Designing a minibinder against a histidine phosphatase family protein

The target is a histidine phosphatase family protein from a Planctomycetota bacterium, possibly a single domain of it. Its binding site consists mostly of loops, with some helical and strand residues.

Target sequence: MPTIYLIRHAEPLPPHIWDGSDADRPLSQRGLQQARWMGEHLRRLRVSDFRTASHLRCRQTAEAIADALGMQPTIDPQLHISQSFLIPEVQGTMVWVAHSNNIPGAIHQLGVPGYRCGHASAWKLDFAPDGKLVQSTYIEPEVSP

Starting binder, 73 residues: QPEVIELDPMEASPEEAQKQVEKLIELAKKLGKSVEVSSKLYEKNGKNFAETDVSFTDKEGKDIIFRQLFILR

Predicted structure:
Amino acid sequence: MPTIYLIRHAEPLPPHIWDGSDADRPLSQRGLQQARWMGEHLRRLRVSDFRTASHLRCRQTAEAIADALGMQPTIDPQLHISQSFLIPEVQGTMVWVAHSNNIPGAIHQLGVPGYRCGHASAWKLDFAPDGKLVQSTYIEPEVSP
Amino acid sequence: QPEVIELDPMEASPEEAQKQVEKLIELAKKLGKSVEVSSKLYEKNGKNFAETDVSFTDKEGKDIIFRQLFILR
């Protein structure tokens, strides 16, 4: 069944305590745990398309997932925090790491009724062979405070 | 008791922030009704921030807030 996972990056450091460029604001320790949880959750998937937005928090989240999958992501500019993206015709299993600024709009364009988008959360979208959305599932990491 | 959806903080000029808010308003209008916008400006650690809330009532009658933090340039 064609499937895409739309994943928001894990918890980053708060912006007010970070002195560097926002693009380089890294994951918190809890964010690293969240990213590892999501990687473990996905580790059995045979992924054919793995992409991430370019901000460090997205890349770090994707790296934890990459470790679990044994596969490296590509950076896709359409997933950048400032962009709105469309979900293409899904084939195989796809995993895209992006931002809460663009994931809710993307899933709304497919008629998904939810807008939740927590740190290291995933919207799993399953499609029929004809391209119709048949199921949406919202997944949050199970990480202690 | 509204549900707050905290969006990822983004670095933006005032013009870019305005464009992002307009996109959020458009999305909120598609998701529900009674769309309202408010912003709070503050300075912390030498940086200027804008916290913008776009609130609406969804089609099931639930109050939702999209909260966007801007790191202003």

All structures and outcomes here come from computer modelling, not from experiments. Mutations are always in the binder, and each mutant is built from and compared with the parent sequence, the best design up to that point.

1. If the binder carried L7V, would it bind the target more strongly? Prediction: No, binding would weaken sharply. Binder L7 sits in a loop and packs against target S100, whereas the mutant has no reliable docked structure. Valine is shorter and branches next to the backbone, so it may lack the reach or shape this spot needs.

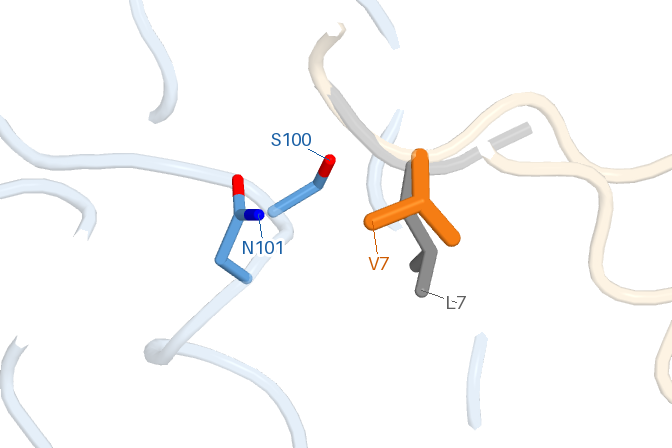
The L7V site with target S100 and N101, showing the old side chain in gray, the new one in orange and target residues in blue. Only one of the repeated predictions is pictured each time, with dashes for its possible hydrogen bonds; a bond that most other predictions lack is treated as absent in the text.

2. Is complex formation favoured or disfavoured by E3K? Prediction: Strongly disfavoured. E3, on the binder's first strand, only grazes target R116, yet with lysine the model cannot settle on a binding mode. Turning a negative charge positive near an arginine may replace attraction with repulsion.

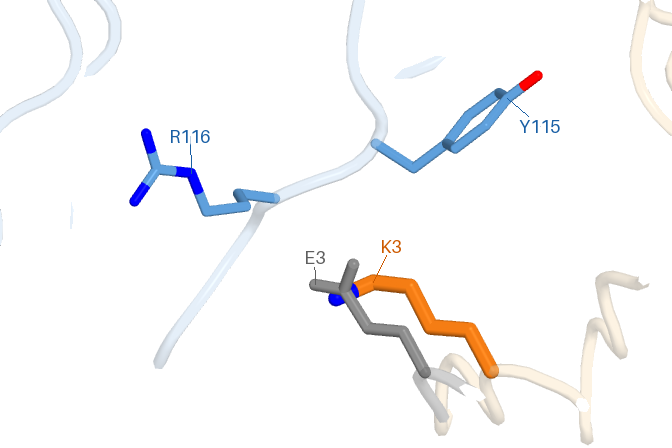
The E3K site with target Y115 and R116.

3. How does the L7N+L31H mutant bind compared with the parent sequence? Prediction: Much more weakly. Binder L7 rests on target S100, and L31, in the first helix, on target H108 and Y115. The mutant cannot be placed with confidence. Both mutations make a hydrophobic contact polar, which is a plausible cause, but their effects cannot be separated.

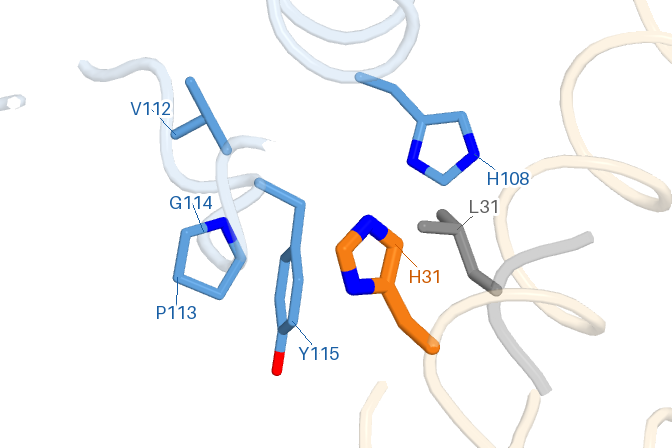
The L31H site with nearby target residues, including H108 and Y115.

4. Would N45D strengthen binding? Prediction: No, it would weaken it greatly. Binder N45, in a loop, hydrogen-bonds to the backbone of target H16, and the mutant yields no dependable complex. Aspartate has nearly the same shape but is charged and lacks the amide donor, which this contact may require.

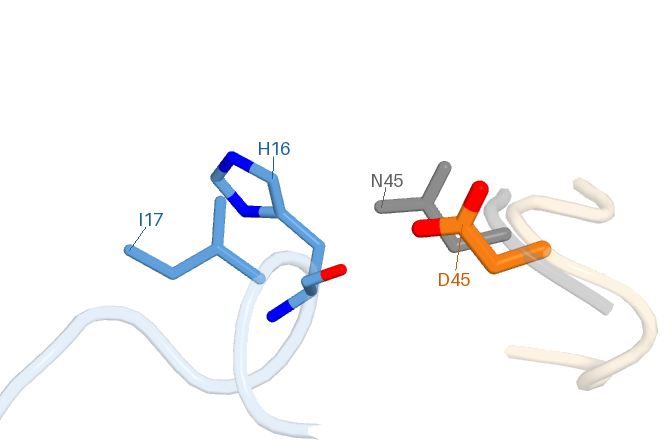
N45D laid onto the parent's pose, with target H16 and I17.

5. Does I5M favour or disfavour the complex? Prediction: It favours it. Position 5, on the binder's first strand, packs against target Y115 before and after, while binder F49 loses its contact with target P15. Flexible methionine may fit the aromatic ring better, though the contacts alone do not explain the gain. I5M joins the parent sequence.

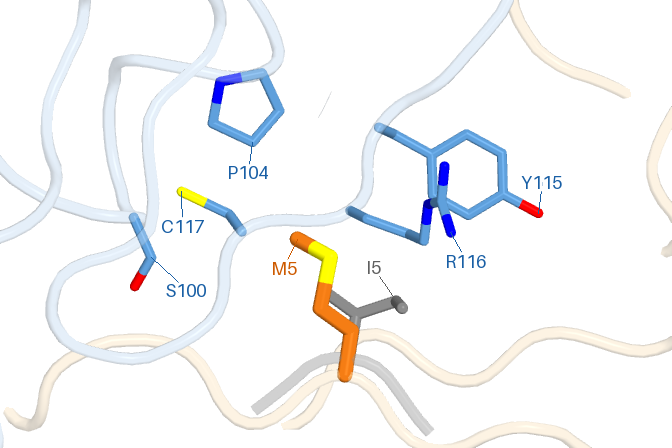
The I5M site with nearby target residues, including P104, Y115 and R116.

6. Set against the parent sequence, how well does the P9S mutant bind? Prediction: More weakly. Like proline, serine in this binder loop touches target P15 and makes a backbone hydrogen bond to target R57, and it adds a hydrogen bond to target R25. The contacts do not account for the loss, but an extra hydrogen bond evidently guarantees nothing.

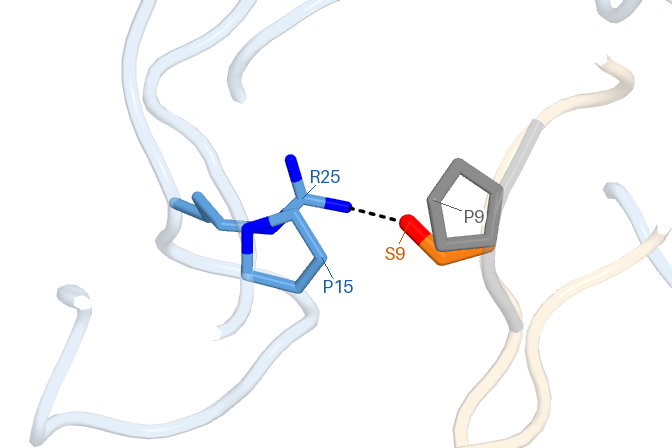
The P9S site with target P15 and R25.

7. If the binder carried S34K, would binding get stronger? Prediction: No, it would stay about the same. Neither serine nor lysine at this loop position keeps a steady contact with the target, which probably explains why the added length and charge matter little. The parent keeps S34.

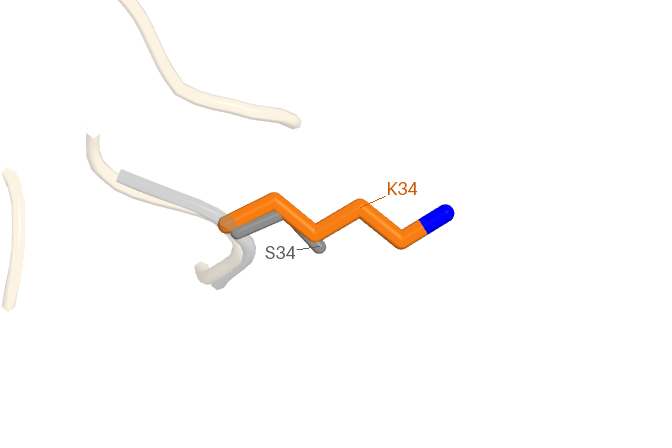
The S34K site, with no target residue close enough to be drawn.

8. Is complex formation favoured or disfavoured by E6R? Prediction: Heavily disfavoured. E6, on the binder's first strand, hydrogen-bonds through its backbone to target R8, and no trustworthy pose emerges for the mutant. Arginine could offer the same backbone bond, so the trouble may be the charge reversal near an arginine-bearing site.

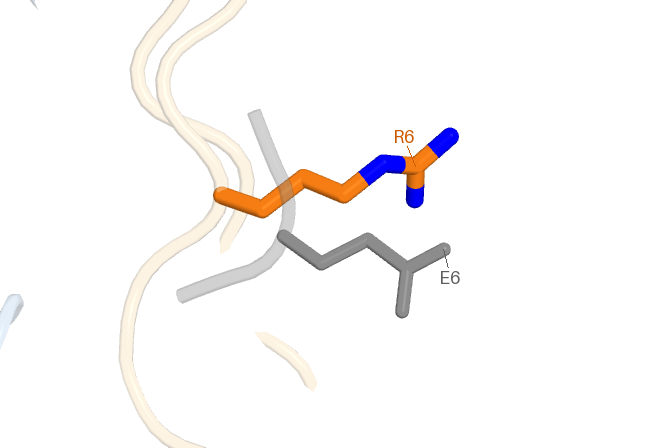
The E6R site, with no target residue near enough to appear.

9. How does the L27I mutant compare with the parent sequence? Prediction: It binds more weakly. L27, in the binder's first helix, lies against target G105 and H108, but isoleucine makes no lasting contact. Binder K30 also loses target H108, and binder F66 loses target Y115. Moving the branch closer to the backbone seems to loosen the whole patch.

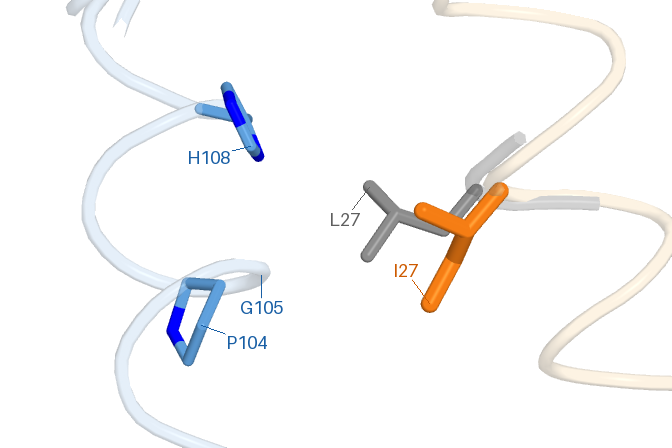
The L27I site with target P104, G105 and H108.

10. Would the binder hold the target more tightly with F49Y+I64L? Prediction: No, far less tightly. Binder F49, on the fourth strand, packs against target H16, and I64, on the fifth, against target Y115. The mutant's placement is unreliable. The added hydroxyl, the shifted branch or both could spoil a close fit.

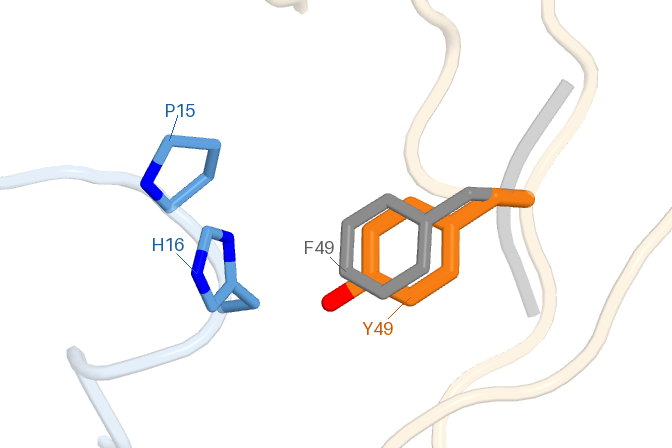
The F49Y site with target P15 and H16.

11. Does K44L+T52S favour or disfavour the complex? Prediction: It favours it. On the binder's third strand, leucine packs against target H16 as lysine did, while position 52, on the fourth, has no stable target contact either way. An uncharged, hydrophobic neighbour may suit the histidine ring, but neither mutation is tested alone. Both are carried forward.

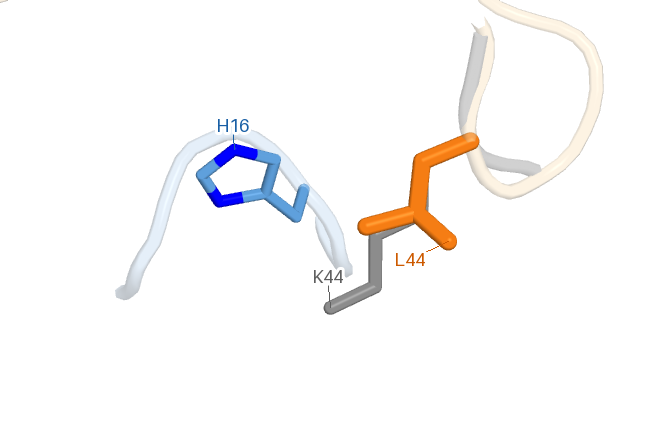
The K44L site with target H16.

12. How does the E11A+K23R mutant bind relative to the parent sequence? Prediction: Far more weakly. In the parent, E11 on the second strand touches target D22, and K23 in the first helix hydrogen-bonds to the backbone of target S82. The mutant shifts on the target, so binder A11 meets target Y115 and binder R23 has no steady partner. The original contacts may help set the orientation, though either mutation could be responsible.

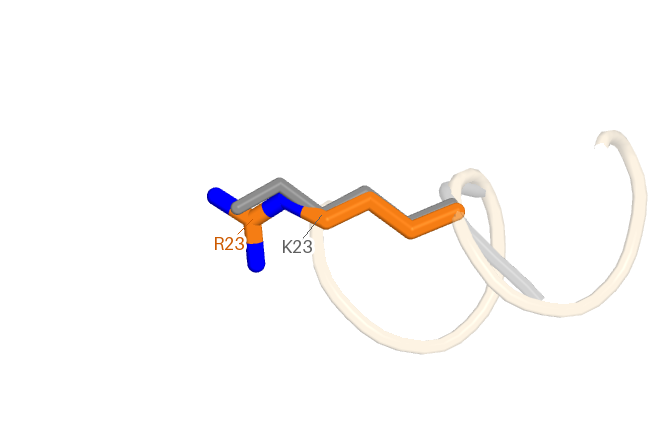
The K23R site with the old binder laid onto the new pose and no target residue close enough to be drawn.

13. If the binder carried K47Y, would binding strengthen? Prediction: No, it would fall steeply. K47, on the binder's fourth strand, hydrogen-bonds to the backbone of target P15 and W18, and the mutant finds no convincing docking position. Lysine's flexible amine can serve several carbonyls at once, which a rigid tyrosine probably cannot.

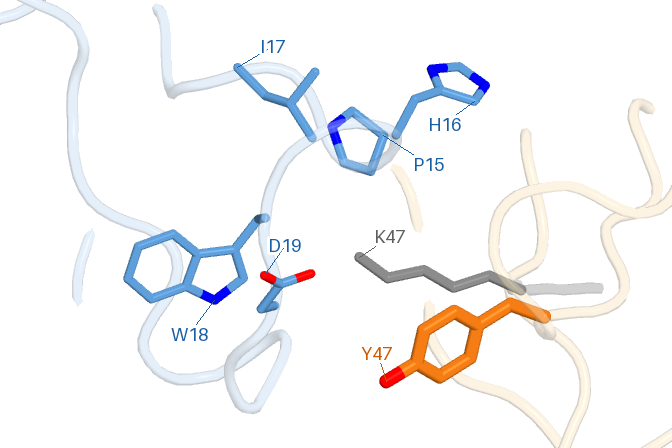
K47Y laid onto the parent's pose, with target P15 through D19.

14. With I5M+K44L+T52S now in the parent, is complex formation favoured or disfavoured by P9S? Prediction: Favoured. Serine again preserves the packing on target P15 and the backbone bond to target R57, this time without bonding to target R25. The contacts do not explain the reversal from mutant 6. The effect may depend on K44L+T52S, added since then, or reflect variability in the modelling. P9S is kept.

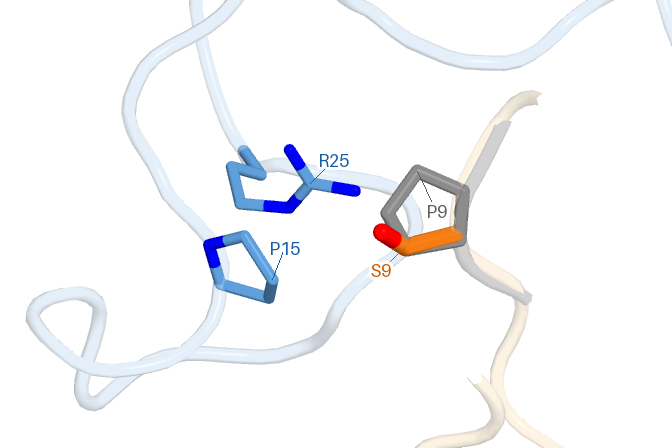
The P9S site in this parent, with target P15 and R25.

15. How does the M5R mutant bind compared with the parent sequence? Prediction: Much more weakly. Arginine packs against target Y115 and R116 as methionine does, but brings its positive charge close to that of R116. Binder D8 also loses its hydrogen bond to target H99. Repulsion is the likely cause, consistent with uncharged isoleucine and methionine both being accommodated here.

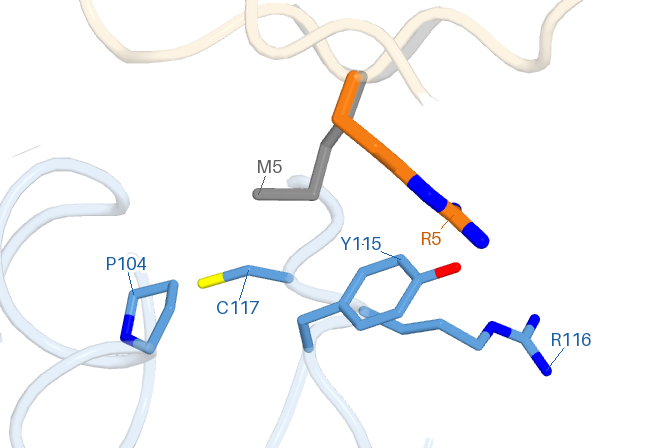
The M5R site with target P104, Y115, R116 and C117.

16. Would L27M make binding stronger? Prediction: No, it would weaken it. In this parent, binder L27 covers target P104, G105 and H108, whereas methionine touches only G105, and binder F66 again parts from target Y115. Together with L27I, this suggests that the patch needs leucine's shape as well as its hydrophobicity.

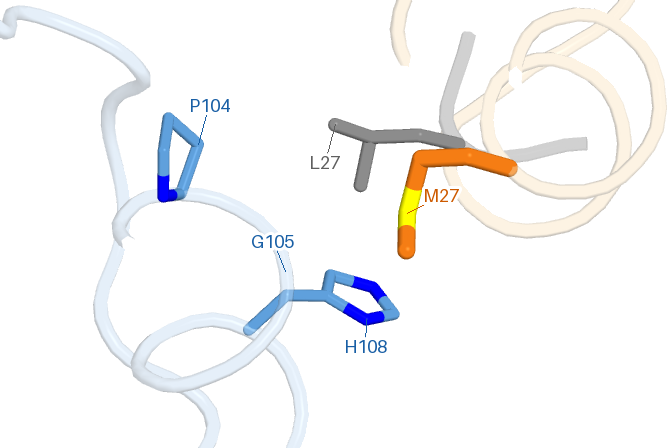
The L27M site with target P104, G105 and H108.

17. Does E11F favour or disfavour the complex? Prediction: It strongly disfavours it. Phenylalanine keeps binder E11's contact with target D22 and adds target S21, so lost contacts are not the explanation. A hydrophobic ring may be a poor partner for this polar loop, an idea compatible with the double mutant carrying E11A.

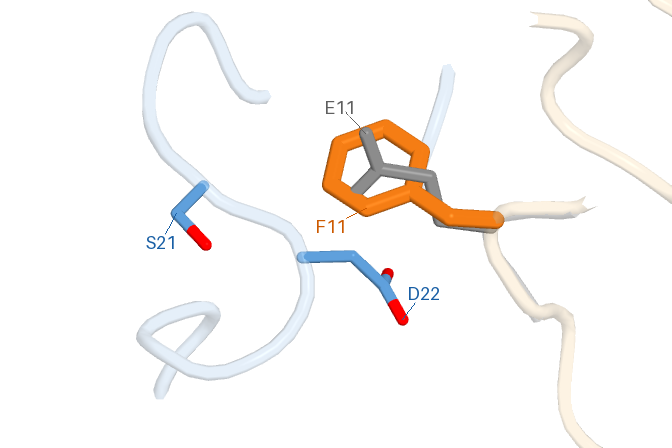
The E11F site with target S21 and D22.

The best design overall is mutant 14, which carries I5M+P9S+K44L+T52S. It has a confidently modelled interface and is predicted to bind far better than the starting binder.

Final sequence: QPEVMELDSMEASPEEAQKQVEKLIELAKKLGKSVEVSSKLYELNGKNFAESDVSFTDKEGKDIIFRQLFILR

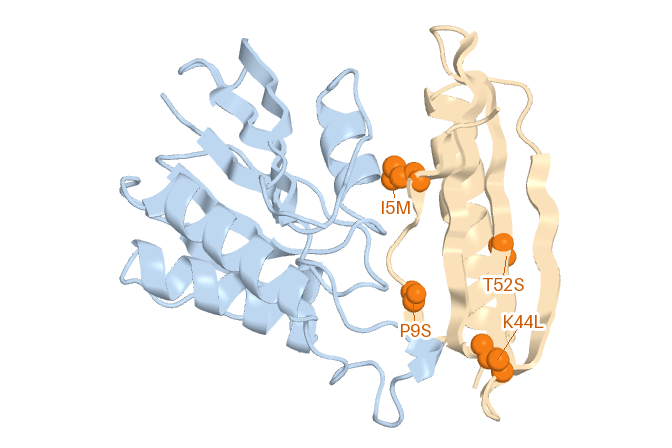
The final complex, with the target in pale blue, the binder in pale orange and side chains that differ from the start as orange spheres.

What does this target want from a binder? The modelled interface centres on binder positions 5 to 11. D8, never mutated here, forms a salt bridge with target R8 and hydrogen bonds with target H9, H99, S100 and N101. Beside it, the predictions favour leucine at 7 against target S100 and glutamate at 11 beside target D22, while binder M10, also untested, packs on target I81 and S82.

Around the target's P104, G105, H108 and Y115, the predictions favour hydrophobic side chains of particular shapes: methionine at 5 and leucine at 27, with binder L31, I64 and F66 also packing on Y115. Along the target's stretch from P15 to W18, they favour side chains able to donate hydrogen bonds to the backbone, as binder N45 and K47 can, with F49 and L44 packing nearby. Leucine at 44 is supported only together with T52S, and serine at 9 only in the later parent.

The predictions disfavour positive charge at binder positions 3, 5 and 6, aspartate at 45, and aromatic replacements at 11 and 47. They also warn against assuming that similar hydrophobic residues are interchangeable at 7 and 27.